Side-chain recognition between a minibinder and an SCP2 sterol-binding domain

The target, an SCP2 sterol-binding domain-containing protein from an Actinomycetes bacterium, had the sequence: MGGLNMPEFPTEDWFQAYVEAINASEEYAEFAATWEGDVVIQIDAEPDKGVTEDVHGLLDLWHGGCRGGGIVDEERAAAAEFAVRAPYSRWKDVIHGDLEPIKGLVQGKLRVRGDLPKILRYVKGTQELAYIAGQVDTTFPDES

The starting design, a 76-residue minibinder, had the sequence: SRYFNITIYDAKEYDGDPLEPKDDDDEPIPGLQNLDEQETEGKSDEELIQEVREILAKYYGVSESKVDISIVEVDD

Here is the predicted structure of the unmutated complex.
Amino acid sequence: MGGLNMPEFPTEDWFQAYVEAINASEEYAEFAATWEGDVVIQIDAEPDKGVTEDVHGLLDLWHGGCRGGGIVDEERAAAAEFAVRAPYSRWKDVIHGDLEPIKGLVQGKLRVRGDLPKILRYVKGTQELAYIAGQVDTTFPDES
Amino acid sequence: SRYFNITIYDAKEYDGDPLEPKDDDDEPIPGLQNLDEQETEGKSDEELIQEVREILAKYYGVSESKVDISIVEVDD
């Protein structure tokens, strides 16, 4: 509800809206009730689409919620227990509901650093995080 | 940093029914959609990865030897 109604992905405002949406989800709270471990969403630059630098969005995911998050530097991103990495366009596909995130991992469109078996034990939670991201009222730098 | 990479050999040259990448990309893979903490309780990591390999091999119509789940080094 702040100044902008539709934050631009992948800005700090977008990540704050995403954190709020995660914490509002009863489904995520159920599906990820036991999850422990912060996750970095790594968004590789696509300068021709208006994303000129890599972005690392931290999500402090804990027990069915998110204790905070936002854009961090590479040092903090490297310290996160997990990272999921993809170019900007793949993340846009996830947000639009055009790429299911587990299938994205299977097809090499998203790549995970960290304990893959642990992520596979929380598929429902992972899918809910993607659904929640699609519910954020989002603008994109390469769409008018 | 080290990233897990899943590769399915011949997935892009699938000989069965054509898969529309965009329409298929938004649909969960049957079997994987059901994985949660309760469903995977009691399985070792190795058992879980093998189950996933079997699910993927069945889904893509390939032998399990065509499903590679490995760690690769990627520049940060």

The site comprised two helical stretches of the target, I102 to Q107 and P117 to Q127, the strand R111 to R113 between them, and neighbouring residues such as T34 and R85. It mixed aliphatic side chains with lysines and arginines. The binder met it with its first strand, a long acidic loop and a helix. All structures and binding effects described here were computed, not measured, and are presumably reasonable guesses. Each step changed the baseline, the best design up to that point.

Step 1. The P28→Y + L35→A + D36→P + S44→G substitutions greatly reduced predicted affinity for the target. In the binder's loop, P28 had rested on target E100, L35 had held target V123 through both side chain and backbone, and D36 had formed a salt bridge with target K124. None of the four new residues kept a steady contact, and the binder adopted a different pose. Moving a proline and adding a glycine may have reshaped the loop, but no single change could be blamed.

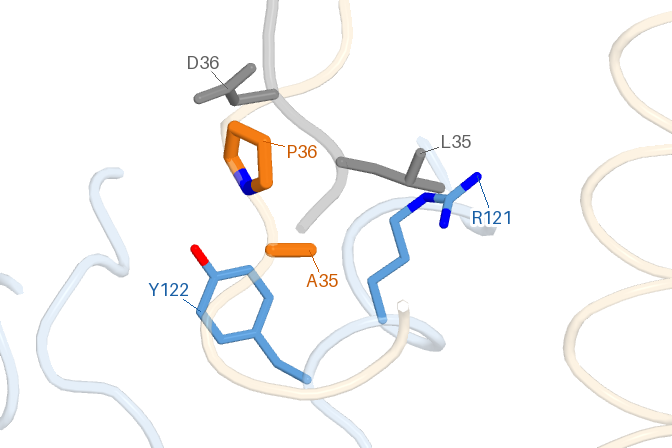
L35→A + D36→P near target R121 and Y122, with the old binder laid onto the new pose; old side chains are gray, new ones orange and target residues blue. Only one of the repeated predictions is pictured each time, with dashes for its possible hydrogen bonds; the text follows the consensus of the predictions, so the two can differ.

Step 2. The L56→H variant's predicted affinity was far lower than that of the baseline. L56, in the binder's helix, had lain against target V106, and with histidine there the complex could not be modelled reliably. A polar imidazole was probably a poor partner for a valine, which offers no side-chain hydrogen bonds to repay the loss of water.

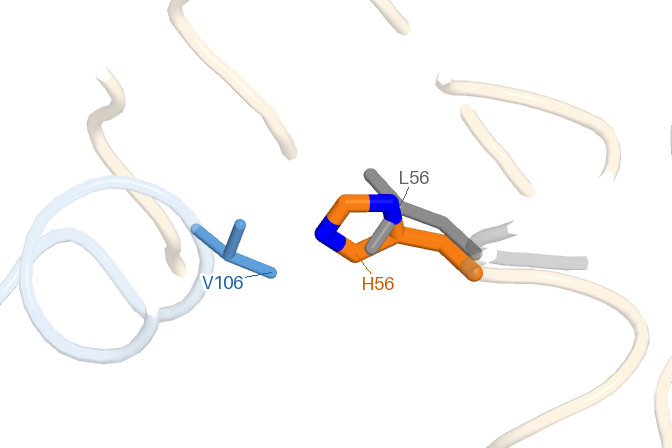
L56→H beside target V106, with the variant laid onto the earlier design's pose.

Step 3. With R2→Y + D45→E + L48→E + D76→L in place, the binder was predicted to fall far short of the baseline. No dependable pose emerged. Binder R2 and D76 had been peripheral, whereas D45 had paired with target R121 and L48 had covered target P117, L120 and R121. Putting a carboxylate on that largely nonpolar patch was a likely cost, although it was not tested alone.

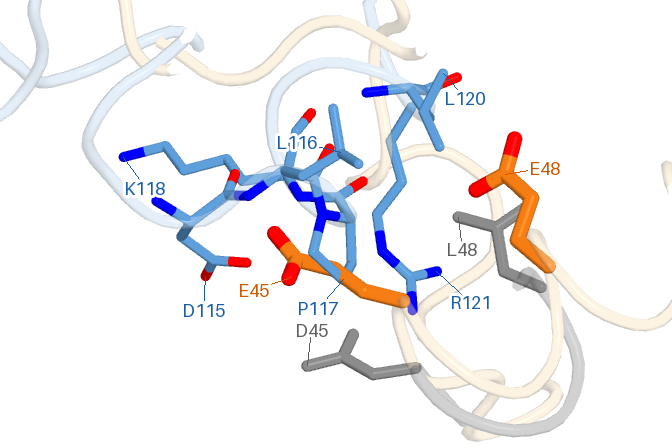
L48→E + D45→E near target D115, P117, L120 and R121, with the variant laid onto the earlier design's pose.

Step 4. After I8→L, the modelled complex stayed about as strong as before. Both isomers, in the binder's first strand, only grazed target V106, so the different branching presumably had little to act on. The baseline kept I8.

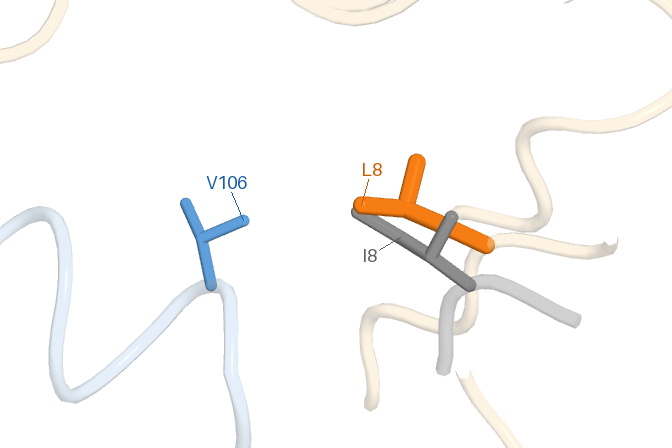
I8→L beside target V106.

Step 5. The modelled interface after N5→M + D25→E + D36→E + T40→N was much less stable. The longer acids did find partners: binder E25 bonded to the backbone of target E100 and paired with K109, while binder E36 bonded to the backbones of target V123 and K124. However, M5 held nothing, and N40 lost the threonine's hold on target R121. The loop also gave up its contacts from L32 to target I102 and L35 to target V123, and the hydrogen bond from E37 to target T34. The new polar bonds apparently did not repay these losses.

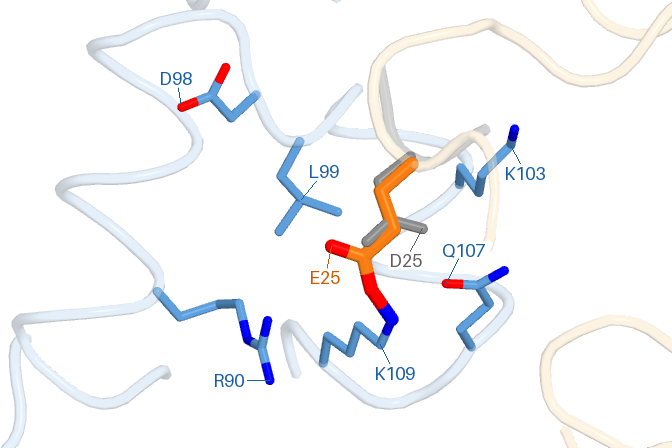
D25→E among target D98, L99, K103, Q107 and K109.

Step 6. The R2→E + N5→D + E37→G + Q38→D substitutions reduced predicted affinity. Of these binder positions, only 37 had been firmly engaged. Glycine kept its backbone bond to target R121 but had no side chain to bond to target T34 and Y122. The loop's contacts with target I102, V123 and K124 also suffered, and new salt bridges to target K103 and R85 seemed insufficient compensation.

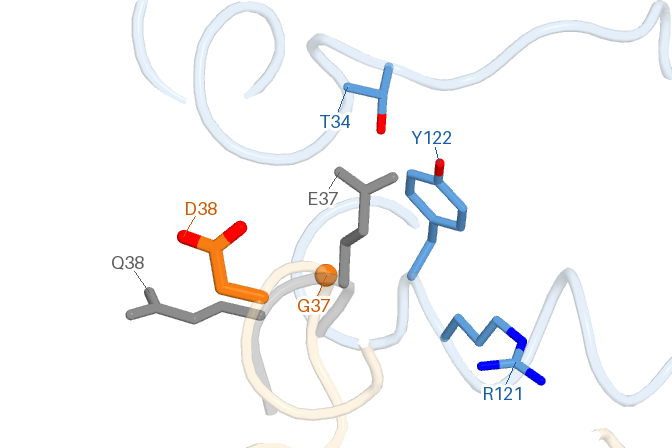
E37→G + Q38→D near target T34, R121 and Y122.

Step 7. The L56→G variant's computed affinity was far below that of the baseline. As with histidine, no trustworthy pose was found. Glycine removed the side chain that had met target V106, and it also tends to destabilize helices. Together, the two variants suggested that this position needed nonpolar bulk, for the interface, the binder's own fold or both.

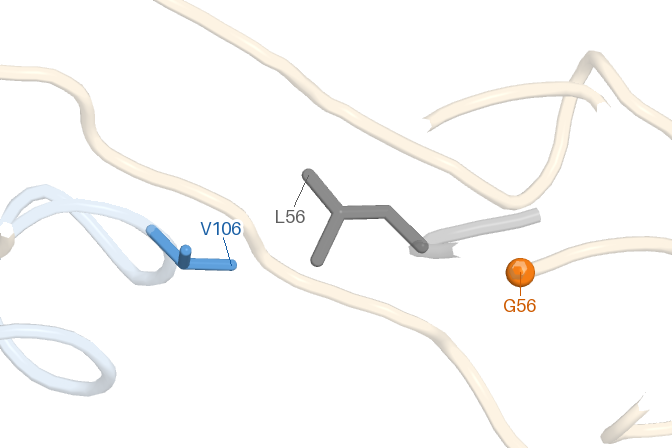
L56→G beside target V106, with the variant laid onto the earlier design's pose.

Step 8. With N5→L in place, the binder was predicted to match the baseline. In the first strand, asparagine had brushed target R111, and leucine merely brushed target G108. The added hydrophobicity evidently found little surface to bury, and the change was not kept.

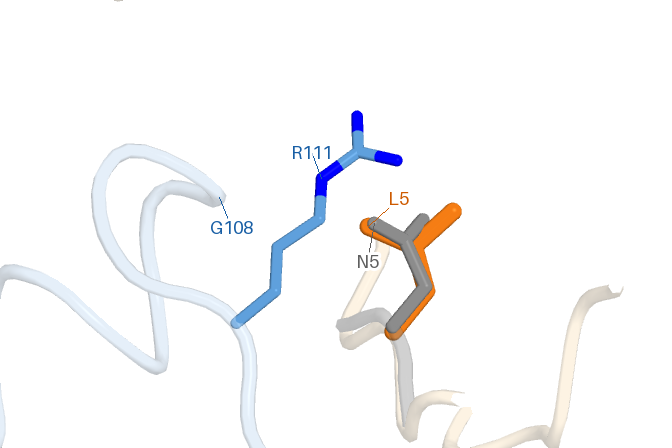
N5→L near target G108 and R111.

Step 9. Owing to D45→Q, the modelled complex weakened. Glutamine in the binder's helix still touched target P117 and removed a like-charge encounter with target D115, but it forfeited the salt bridge to target R121. Binder L48 also slipped off target L120. The attraction to the arginine therefore seemed worth more than relief from the nearby repulsion.

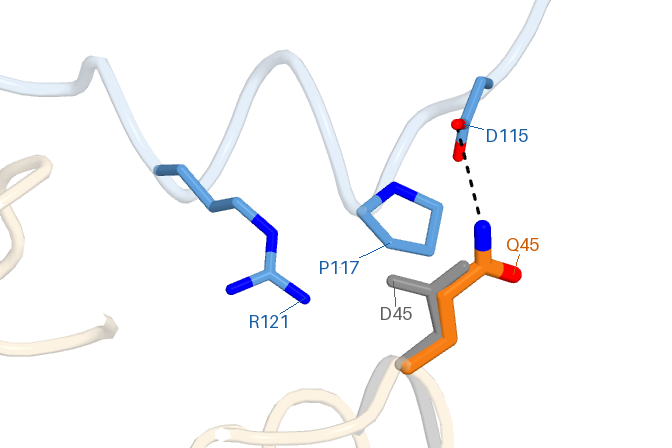
D45→Q near target D115, P117 and R121.

Step 10. The interface after Y3→R + D26→N + E37→R + Y59→L was predicted to be much less stable. Binder Y3 had spread across target R85, R111, V112 and R113; arginine retained only R113, setting positive charge against positive charge. Binder R37 kept the bonds to target T34 and R121 but not Y122, and L59 could not replace the tyrosine's hydrogen bond to target K103. Binder N26 stayed against target D98. Adding cations to an arginine-rich surface plausibly contributed to the decline.

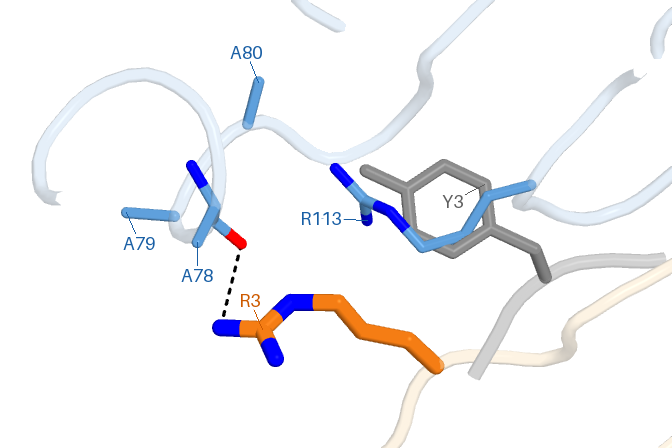
Y3→R near target A78, A79, A80 and R113, with the old binder laid onto the new pose.

Step 11. The F4→W + I6→L + E37→D + K43→P substitutions sharply reduced predicted affinity. In the binder's strand, W4 added a hydrogen bond to the backbone of target G114, and L6 reached target L105 and L116 as well as V106. In its loop, the shorter D37 lost target T34, R121 and Y122, and P43 lost the backbone bond to target R121. The pose shifted, adding some nonpolar contacts but pulling binder residues 26 to 28 off target D98, E100 and K103. Damage to the loop may have masked any benefit in the strand.

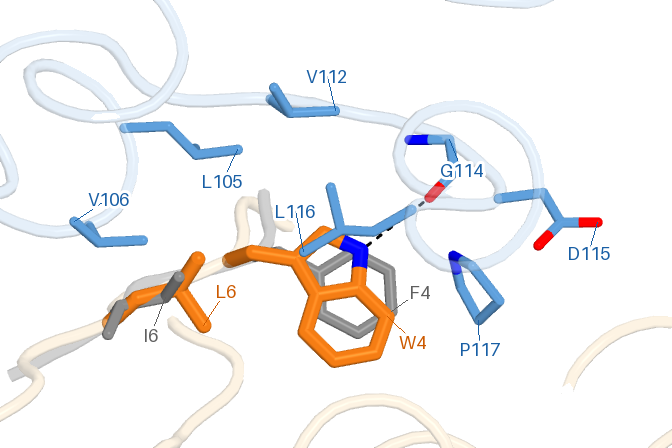
F4→W + I6→L among target L105, V106, V112, G114 and L116.

Step 12. The V74→I variant's predicted affinity was essentially that of the baseline. The extra carbon in the binder's second strand made firmer contact with target R111, and binder D76 gained a salt bridge to target R85. These peripheral additions brought no evident benefit, so V74 remained.

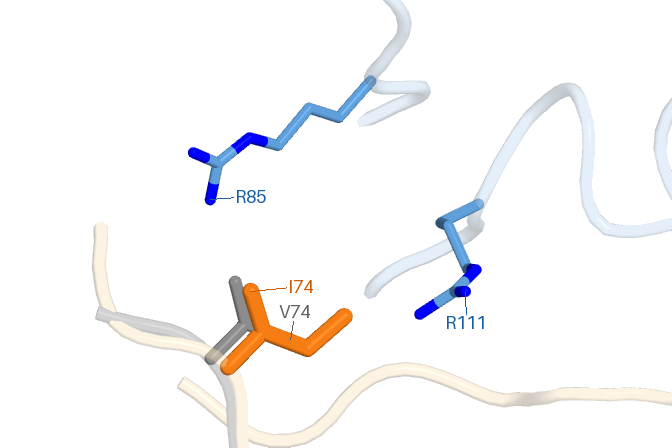
V74→I near target R85 and R111.

Step 13. With I29→M in place, the binder was predicted to underperform the baseline. Isoleucine in the loop had spanned target K103 and V106, whereas methionine touched only K103, and the pose changed. The stiffer, branched side chain probably seated the loop better against the target's helix.

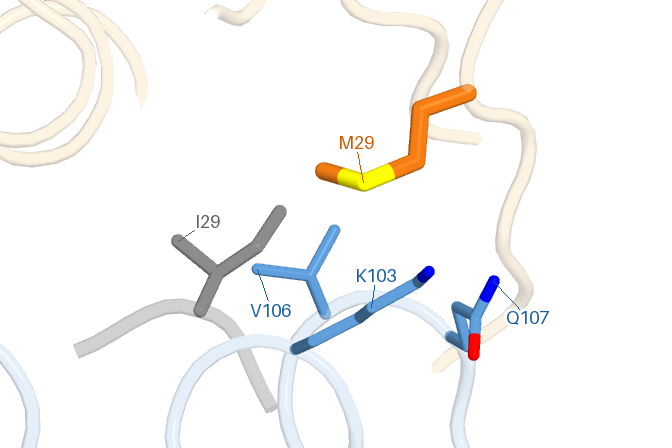
I29→M near target K103, V106 and Q107, with the old binder laid onto the new pose.

Step 14. Owing to R2→L + Y3→G + L35→F + L48→F, the modelled complex weakened greatly. Binder L2 remained marginal, and G3 lacked the ring that had covered target R85 and R111 to R113. Binder F35 still met target V123 but lost the backbone bond to it, while F48 reached only the partners leucine already had. Contacts shifted elsewhere too, with binder L32 leaving target I102. Loss of Y3 was a reasonable suspect, though the larger rings might also have contributed.

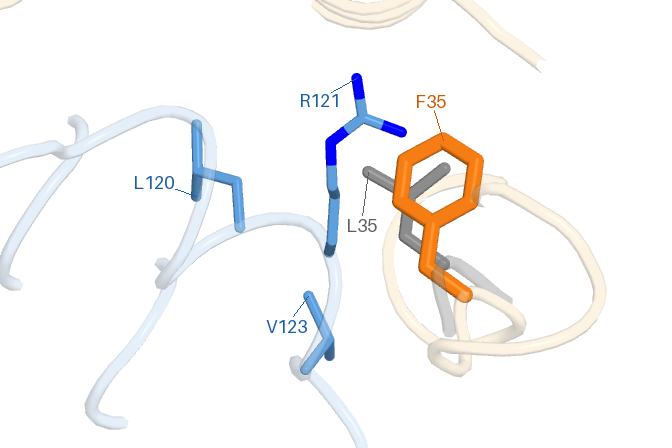
L35→F near target L120, R121 and V123.

Step 15. The interface after F4→W + N5→E + D26→N + V52→F was predicted to be more stable, and all four changes entered the baseline. In the binder's helix, V52 had scarcely reached target L120, but phenylalanine bridged target I102, V106 and L120. Binder W4 kept the strand pairing with target V112 and again bonded to the backbone of G114. Binder N26 gained a backbone bond to target D98, while E5 made no lasting contact. Fuller coverage of the nonpolar patch was an attractive explanation, but this step could not apportion the credit.

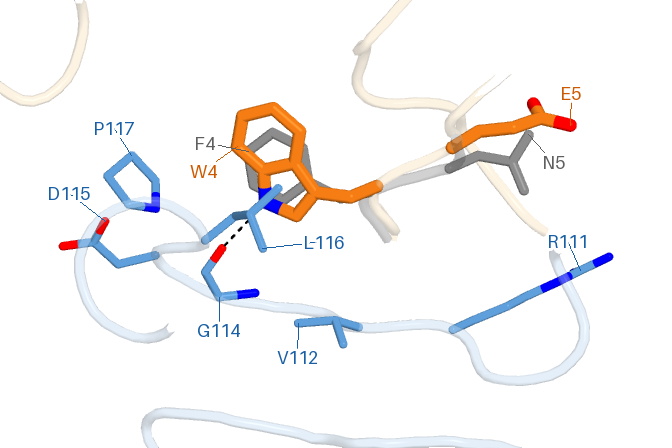
F4→W + N5→E near target R111, V112, G114 and L116.

Step 16. The L48→V substitution enhanced predicted affinity and was carried forward. In the new baseline, binder L48 had touched target P117 and R121; valine touched L120 and R121 instead. That exchange alone did not explain the gain, though a smaller side chain may have fitted better one helical turn from the bulky F52.

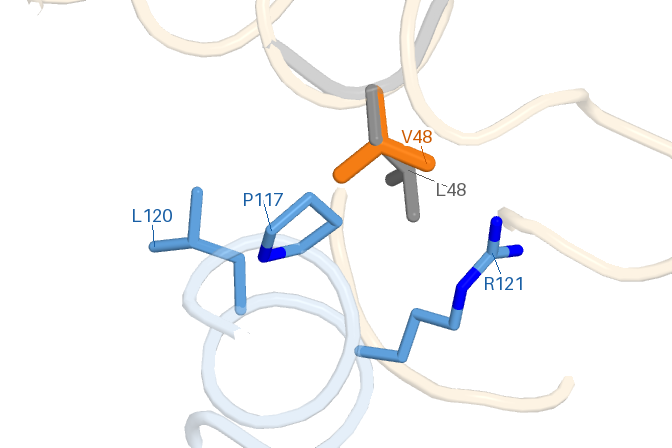
L48→V near target P117, L120 and R121.

Step 17. The F52→V variant's predicted affinity was lower than that of the baseline. Restoring the binder's original valine preserved contact with target L120 but released I102 and V106. Binder W4 and I6 also lost side-chain contacts with target V112 and L105, although binder D36 paired with target K124. This single reversal supported a contribution from the phenyl ring itself, and F52 was retained.

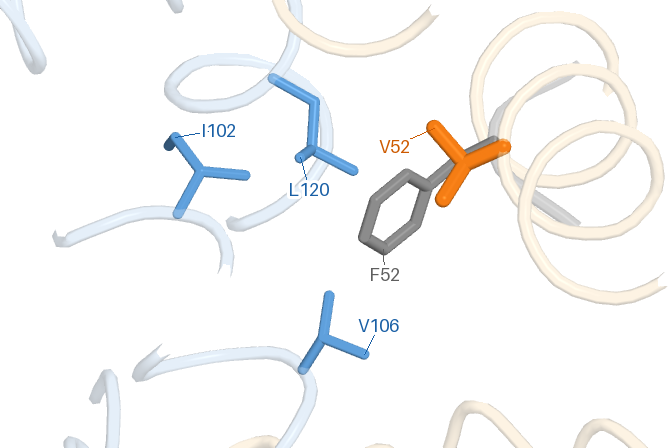
F52→V near target I102, V106 and L120.

The best design was that of step 16, carrying F4→W + N5→E + D26→N + L48→V + V52→F. It had a confidently modelled interface and was predicted to bind far better than the starting design. Its sequence was: SRYWEITIYDAKEYDGDPLEPKDDDNEPIPGLQNLDEQETEGKSDEEVIQEFREILAKYYGVSESKVDISIVEVDD

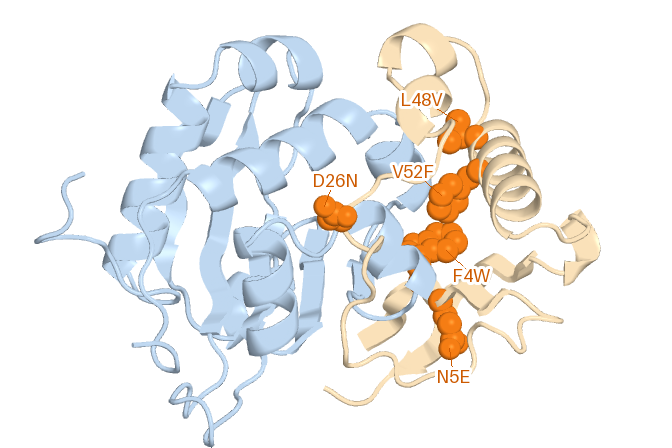
The whole final complex, with the target in pale blue, the binder in pale orange and side chains that differ from the start as orange spheres.

The predictions favored a binder that covered the target's I102, V106 and L120 with well-fitted nonpolar side chains: a phenyl ring at binder position 52, a small valine at 48, leucine at 56 and branched isoleucine at 29. They also favored an acid at binder position 45 to pair with target R121. With less certainty, because these positions changed only in groups, they favored aromatic residues at binder positions 3 and 4 along the target's strand, glutamate at 37 reaching target T34 and Y122, and a loop that kept its backbone bonds to target R121.

They disfavored polar or missing side chains against target V106 and neutralization of binder D45. Combinations that set new cations against the target's arginines, placed charge on its nonpolar patch or put proline or glycine into the binder's loop also fared poorly. Nonpolar replacements at the binder's marginal positions 5, 8 and 74 offered no predicted gain.